Nanobody variants against Bacteroidota thioredoxin

Target, thioredoxin from Bacteroidota: MLLLFSTLNYQKMNLANKIESDQLTMINFHASCCGPCIAMKPHLDQTIANYGEAIHYERVDIDQNPGLAEIFEIRGVPTTMLFKKGQLKWRHSGVLSSQQLTEIVNENL

Starting nanobody: QLQLVESGGGLVQAGGSMRLSCAASRNIVLYTFGWHRQAPGKQRELVAKIGIFRTDYADSVKGRFTISRDNTKNTVYLQMNSLKVEDTAVYYCAAYNPVVGEVYWGQGTQVTVSS

All structures and binding outcomes here are in silico predictions, not measurements.

Trial 1. Together, p.Tyr31Gly in CDR1 and p.Ile52Pro in CDR2 are predicted to impair binding relative to the starting nanobody, which remains the incumbent. Binder Tyr31 only grazes target Lys12, whereas binder Ile52 rests against target Ile71 and Phe72. The variant cannot be placed reliably on the target. Proline may spoil that hydrophobic contact, and either mutation could alter its loop's backbone.

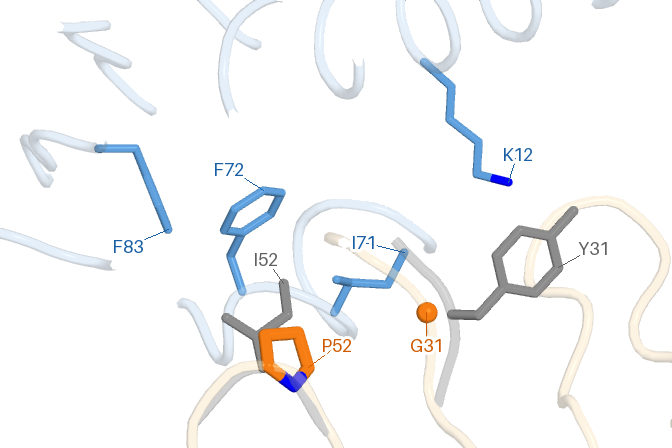
p.Tyr31Gly and p.Ile52Pro, overlaid on the incumbent's pose, with old side chains in gray, new ones in orange, and target Lys12, Ile71, Phe72 and Phe83 in blue. The close-ups each come from a single predicted structure, whose polar contacts are dashed; only those that persist from model to model count as bonds in the text.

Trial 2. Once p.Asn97Pro is introduced in CDR3, the nanobody becomes a weaker predicted binder, and the mutation is dropped. Binder Asn97 makes only marginal contact with target Lys12, and the variant has no dependable pose, so contacts explain little. Proline removes hydrogen-bond donors and restricts the backbone, which may distort the loop.

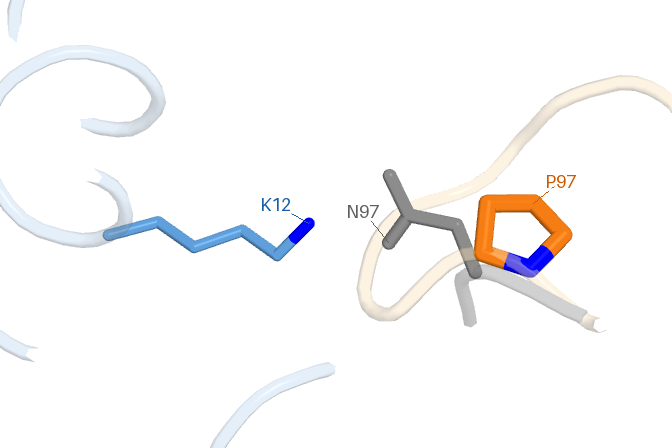
p.Asn97Pro, overlaid on the incumbent's pose, with target Lys12.

Trial 3. For p.Leu30Ala with p.Tyr31Thr, both in CDR1, predicted affinity is down, and the incumbent stays. Binder Leu30 sits among target Lys12, Ala16, Ile71 and Phe72, bridging two helical segments. Alanine is probably too short to fill that space, although the variant's placement is uncertain and the threonine may share the blame.

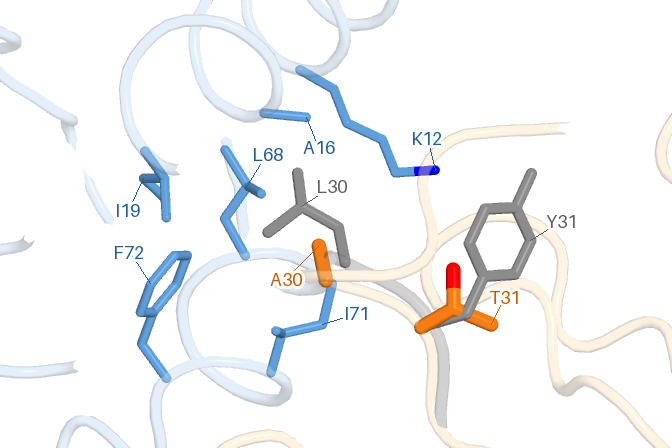
p.Leu30Ala and p.Tyr31Thr, overlaid on the incumbent's pose, with target Lys12, Ala16, Ile71 and Phe72.

Trial 4. Alone, p.Leu30Asn is expected to impair binding, and it is not kept. Asparagine is close to leucine in size but would put a polar amide into the largely nonpolar space by target Ala16, Ile71 and Phe72. No reliable complex emerges, consistent with this position needing a hydrophobic side chain.

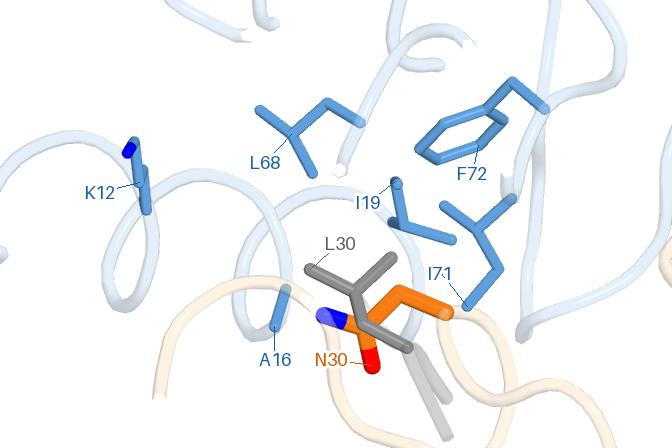
p.Leu30Asn with target Lys12, Ala16, Ile71 and Phe72.

Trial 5. With p.Val29Thr in CDR1 and p.Phe53Trp in CDR2, modelled binding becomes neither tighter nor weaker, so the incumbent stands. Binder Val29 lies against target Ile19 and Glu20; threonine keeps the former contact and hydrogen-bonds to the glutamate, as binder Asn27 now does too. Binder Phe53 touches target Phe72, Glu73, Met81, Phe83 and Leu88, whereas tryptophan hydrogen-bonds to the Phe72 backbone and meets target Glu73, Met81 and Arg91. Binder Arg54 and Asn71 gain packing against target Glu73 and Gly86, respectively, while binder Val99 loses target Leu68. The gains and losses may cancel.

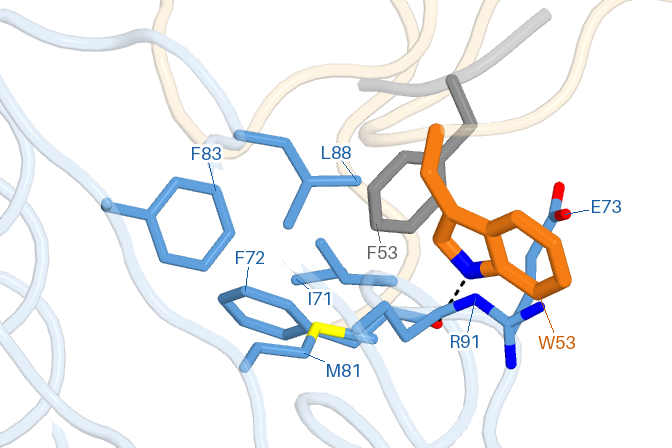
p.Phe53Trp with target Phe72, Glu73, Met81 and Arg91.

Trial 6. For p.Leu30Tyr with the CDR3 mutation p.Pro98Trp, computed affinity is down, and neither is retained. In the incumbent, binder Leu30 fits between target helices and binder Pro98 leans on target Glu70 and Ile71. Both replacements are bulky aromatics that may crowd these surfaces, though there is no trustworthy pose to confirm a clash.

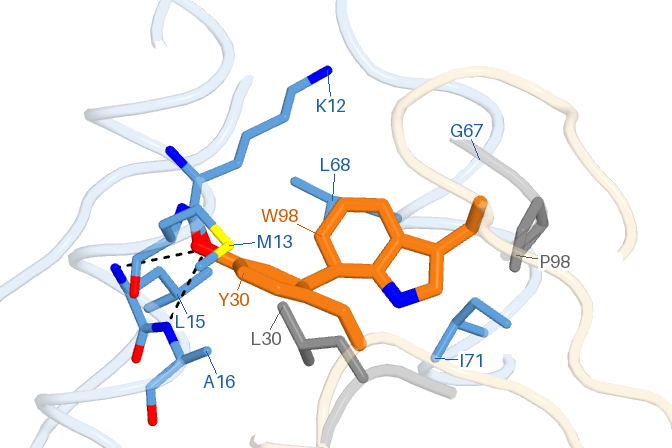
p.Leu30Tyr and p.Pro98Trp with target Lys12, Ala16, Gly67 and Ile71.

Trial 7. The pair p.Val29Asn and p.Arg54Lys is predicted to impair binding and is discarded. Binder Arg54, in CDR2, forms a salt bridge with target Glu73. Lysine keeps the charge but has less reach, while asparagine offers target Ile19 a more polar partner than valine does. Either could matter, as the variant's binding mode is unresolved.

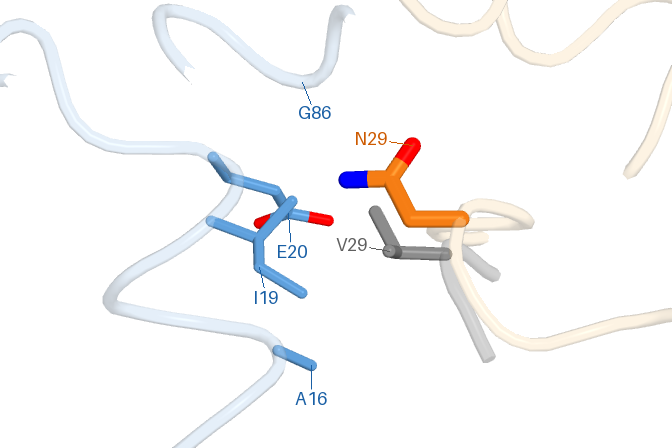
p.Val29Asn with target Ala16, Ile19, Glu20 and Gly86.

Trial 8. Once p.Val29Phe and p.Arg54Glu are introduced, expected binding becomes weaker, leaving the incumbent in place. Glutamate would face target Glu73 with a like charge where there was a salt bridge, and phenylalanine may be too large beside target Ile19 and Glu20. Without a credible pose, both explanations remain tentative.

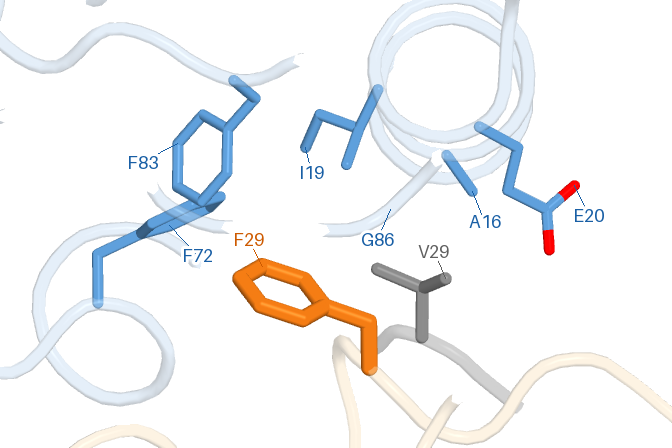
p.Val29Phe with target Ala16, Ile19, Glu20 and Phe72.

Trial 9. For p.Val29Leu with p.Ile52Leu, predicted affinity is sharply up, and this variant becomes the incumbent. Binder Leu29 keeps target Ile19 and Glu20 and also reaches Ala16. Binder Leu52 holds target Phe72 but gives up Ile71. Elsewhere, binder Asn27 and Asn97 gain hydrogen bonds to target Glu20 and Asn9, respectively, and binder Arg54 settles against target Glu73. The longer aliphatic side chain at position 29 plausibly covers the helix face better, but its effect cannot be separated from that of Leu52.

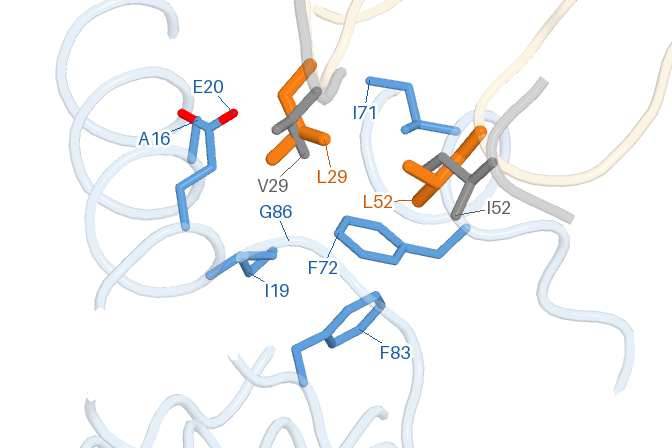
p.Val29Leu and p.Ile52Leu with target Ala16, Ile19, Glu20, Ile71 and Phe72.

Trial 10. Combining p.Asn27Gln and p.Leu30Ile in CDR1 is predicted to impair binding severely, so both are dropped. In the incumbent, binder Leu30 makes a backbone hydrogen bond to target Lys12 and nestles among Lys12, Leu15, Ala16, Ile71 and Phe72. Isoleucine branches closer to the backbone and may fit poorly, while the longer glutamine may misalign the hydrogen bond to target Glu20. The variant cannot be positioned with confidence.

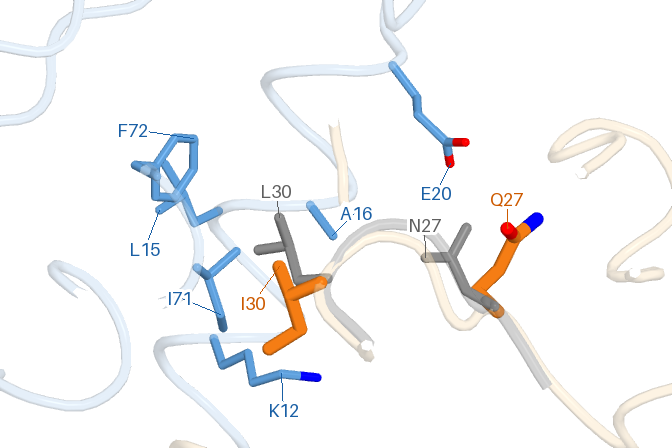
p.Asn27Gln and p.Leu30Ile, overlaid on the incumbent's pose, with target Lys12, Leu15, Glu20 and Phe72.

Trial 11. With p.Val99Asp and p.Val100Thr in CDR3, the nanobody becomes a much weaker modelled binder, and the incumbent stays. Binder Val99 contacts target Leu8, Lys12, Gly67 and Leu68; aspartate forms a salt bridge with Lys12 and keeps Gly67 but loses both leucines. Binder Val100 touches target Phe5, whereas threonine finds no lasting partner. Binder Leu30 also loses its backbone hydrogen bond and its contacts with target Leu15 and Ala16. The new charge pair apparently cannot repay the lost hydrophobic packing.

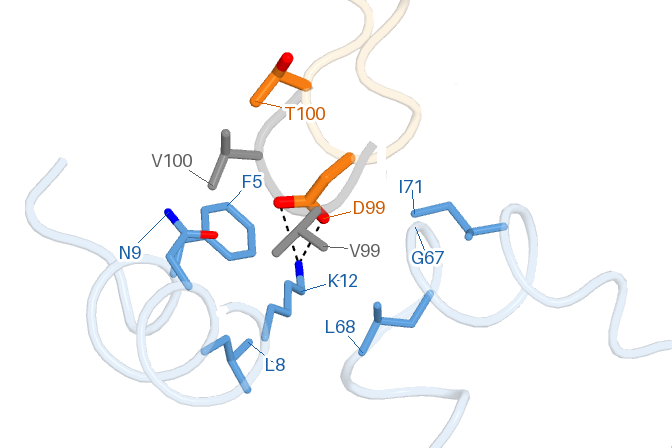
p.Val99Asp and p.Val100Thr with target Phe5, Leu8, Lys12, Gly67 and Leu68.

Trial 12. For p.Tyr96Ile with p.Val99Ile, both in CDR3, computed affinity is far down, and neither is kept. Binder Tyr96 just brushes target Glu70, and its replacement makes no stable contact. Binder Ile99 trades target Leu8 for Ile71. Binder Phe53 and Arg54 gain backbone hydrogen bonds to target Glu73, but binder Leu29 loses target Glu20, and binder Leu30 loses target Leu15 and its hydrogen bond to Lys12. This suggests that the CDR3 changes shift the nanobody at the expense of CDR1.

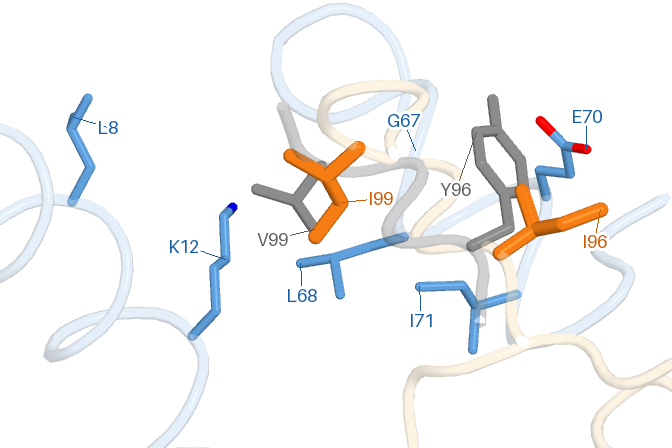
p.Tyr96Ile and p.Val99Ile with target Leu8, Lys12, Glu70 and Ile71.

Trial 13. On its own, p.Tyr31Asp is expected to improve binding, and it joins the incumbent. The tyrosine's glancing contact with target Lys12 becomes a salt bridge. Binder Asn97 gains a hydrogen bond to the same lysine, and binder Arg26 meets target Met13, though its positive charge also comes near Lys12. Aspartate probably helps here because, unlike at binder position 99, it pairs with the lysine while sacrificing little packing.

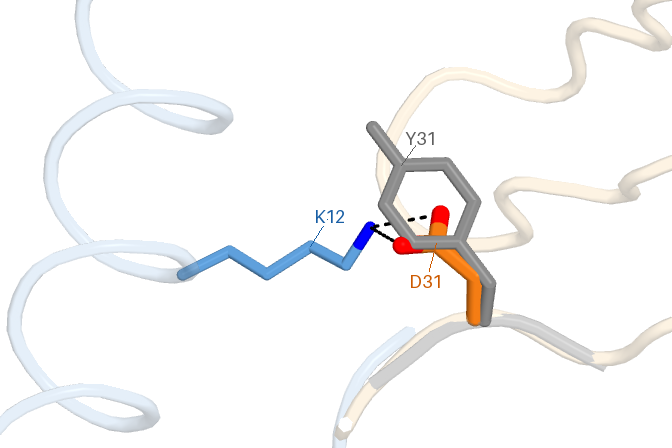
p.Tyr31Asp with target Lys12.

Trial 14. Once p.Thr32Ile in CDR1 and p.Phe53Met in CDR2 are introduced, the nanobody becomes a tighter predicted binder, and both carry forward. Binder position 32 has no persistent target contact before or after. Methionine keeps target Phe72 and Glu73 but gives up Met81, Phe83 and Leu88. Binder Leu52 now reaches target Phe83, while binder Arg26 leaves target Met13. The contacts do not clearly explain the gain; the flexible methionine may let Leu52 settle, or Ile32 may act indirectly.

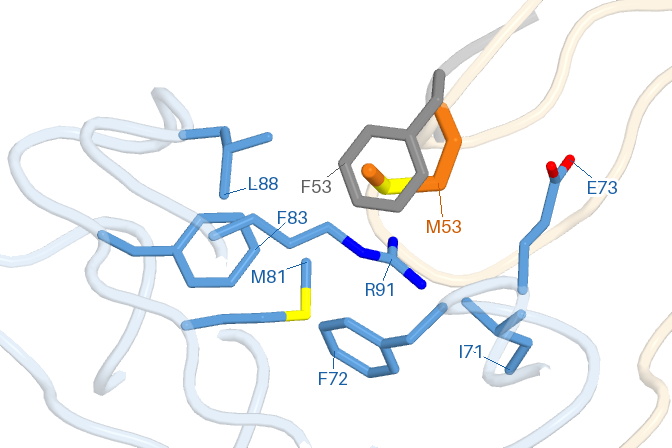
p.Phe53Met with target Phe72, Glu73, Met81, Phe83 and Leu88.

Trial 15. For p.Pro98Gly with p.Val99Asp, predicted affinity is steeply down, and the incumbent is unchanged. Binder Pro98 covers target Gly67, Glu70 and Ile71, whereas glycine scarcely reaches Gly67. Binder Asp99 exchanges valine's contacts with target Leu8, Lys12 and Leu68 for packing against Gly67 and a hydrogen bond to its backbone. Binder Ile32 picks up target Glu70 and Ile71, but binder Asn97 loses its hold on target Asn9 and Lys12. A more flexible, more polar CDR3 seems ill suited to this surface.

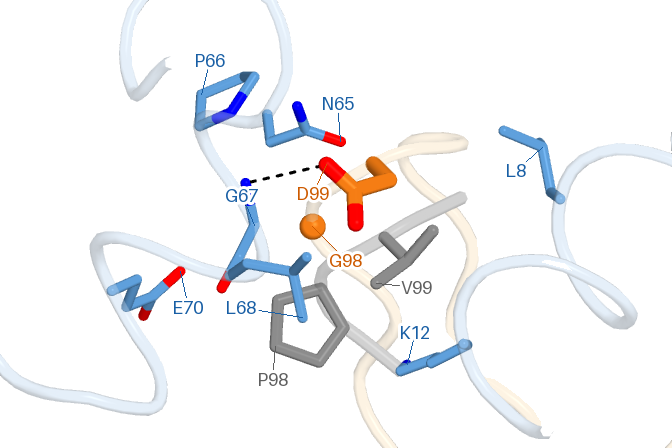
p.Pro98Gly and p.Val99Asp with target Leu8, Lys12, Gly67, Leu68 and Glu70.

Trial 16. Together, p.Leu30Met and p.Val100Leu are predicted to impair binding greatly and are set aside. Binder Met30 lacks leucine's contact with target Leu15 and its backbone hydrogen bond to Lys12. Binder Val100 rests on target Phe5 and Leu8, but the larger leucine only skims target Asn9. Also lost are binder Leu52's contact with target Ile71, binder Arg54's salt bridge and binder Asn97's hydrogen bond to target Asn9. Both replacements are hydrophobic, so shape is the likely problem.

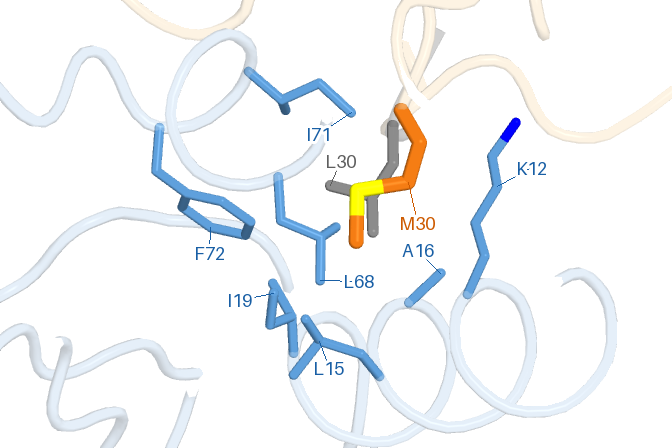
p.Leu30Met in the double mutant, with target Lys12, Leu15, Ala16, Ile71 and Phe72.

Trial 17. With only p.Leu30Met introduced, modelled binding becomes weaker, and the incumbent stays. Methionine here reproduces leucine's contacts, including target Leu15 and the backbone hydrogen bond to Lys12, so these do not explain the loss. Ordering a more flexible side chain may carry a cost. The drop is smaller than in trial 16, suggesting that p.Val100Leu adds to the damage there.

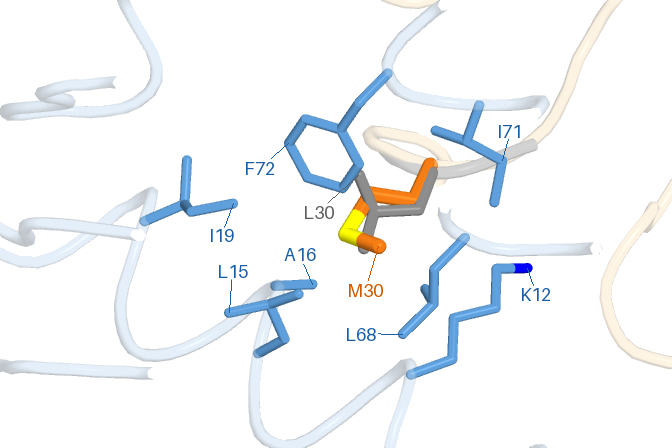
p.Leu30Met alone, with target Lys12, Leu15, Ala16, Ile71 and Phe72.

Trial 18. For p.Met53His with p.Val99Tyr, expected affinity is far down, and neither is adopted. Histidine brings a polar ring to where binder Met53 lies along target Phe72 and Glu73, and tyrosine may overfill valine's place among target Leu8, Lys12 and Leu68. No convincing complex is predicted, and the two effects cannot be separated.

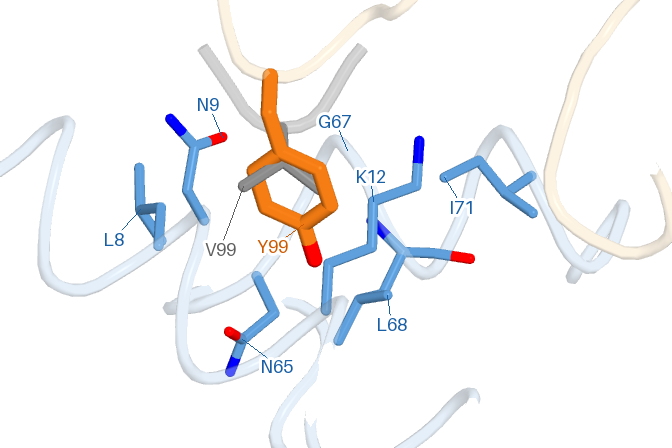
p.Val99Tyr with target Leu8, Lys12, Gly67 and Leu68.

The best design overall is the incumbent from trial 14, which carries p.Val29Leu, p.Tyr31Asp, p.Thr32Ile, p.Ile52Leu and p.Phe53Met. It is predicted to bind far better than the starting nanobody, and its interface is modelled with confidence.

Final nanobody: QLQLVESGGGLVQAGGSMRLSCAASRNILLDIFGWHRQAPGKQRELVAKIGLMRTDYADSVKGRFTISRDNTKNTVYLQMNSLKVEDTAVYYCAAYNPVVGEVYWGQGTQVTVSS

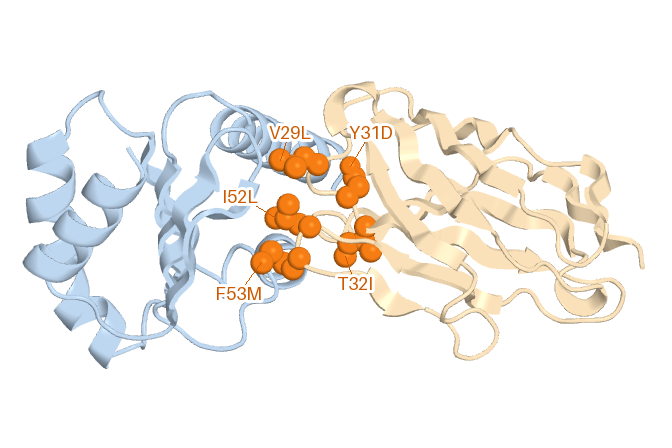
The final complex, with the target in pale blue, the binder in pale orange and side chains that differ from the start as orange spheres.

Against this target, the predictions favor closely fitting, nonaromatic hydrophobic side chains across the helices. Binder Leu30 is central, lying among target Lys12, Leu15, Ala16, Ile71 and Phe72, and every variant that replaces it fares worse. Beside it, binder Leu29 covers target Ala16, Ile19 and Glu20, while binder Leu52 and Met53 meet at target Phe72. In CDR3, binder Pro98, Val99 and Val100 supply compact nonpolar surfaces for target Phe5, Leu8, Leu68 and Ile71. Apart from Leu30, these preferences rest on paired mutations.

Around that core, the predictions favor matched polar partners: binder Asp31 for target Lys12, binder Arg54 for target Glu73, binder Asn27 for target Glu20, and binder Asn97 for target Asn9 and Lys12. They disfavor proline at binder position 97 and, on the evidence of paired mutations, an acid at 54, bulky aromatics at 98 or 99, and a salt bridge at 99 bought with hydrophobic packing. Even conservative swaps at binder positions 30, 99 and 100 accompany weaker predicted binding.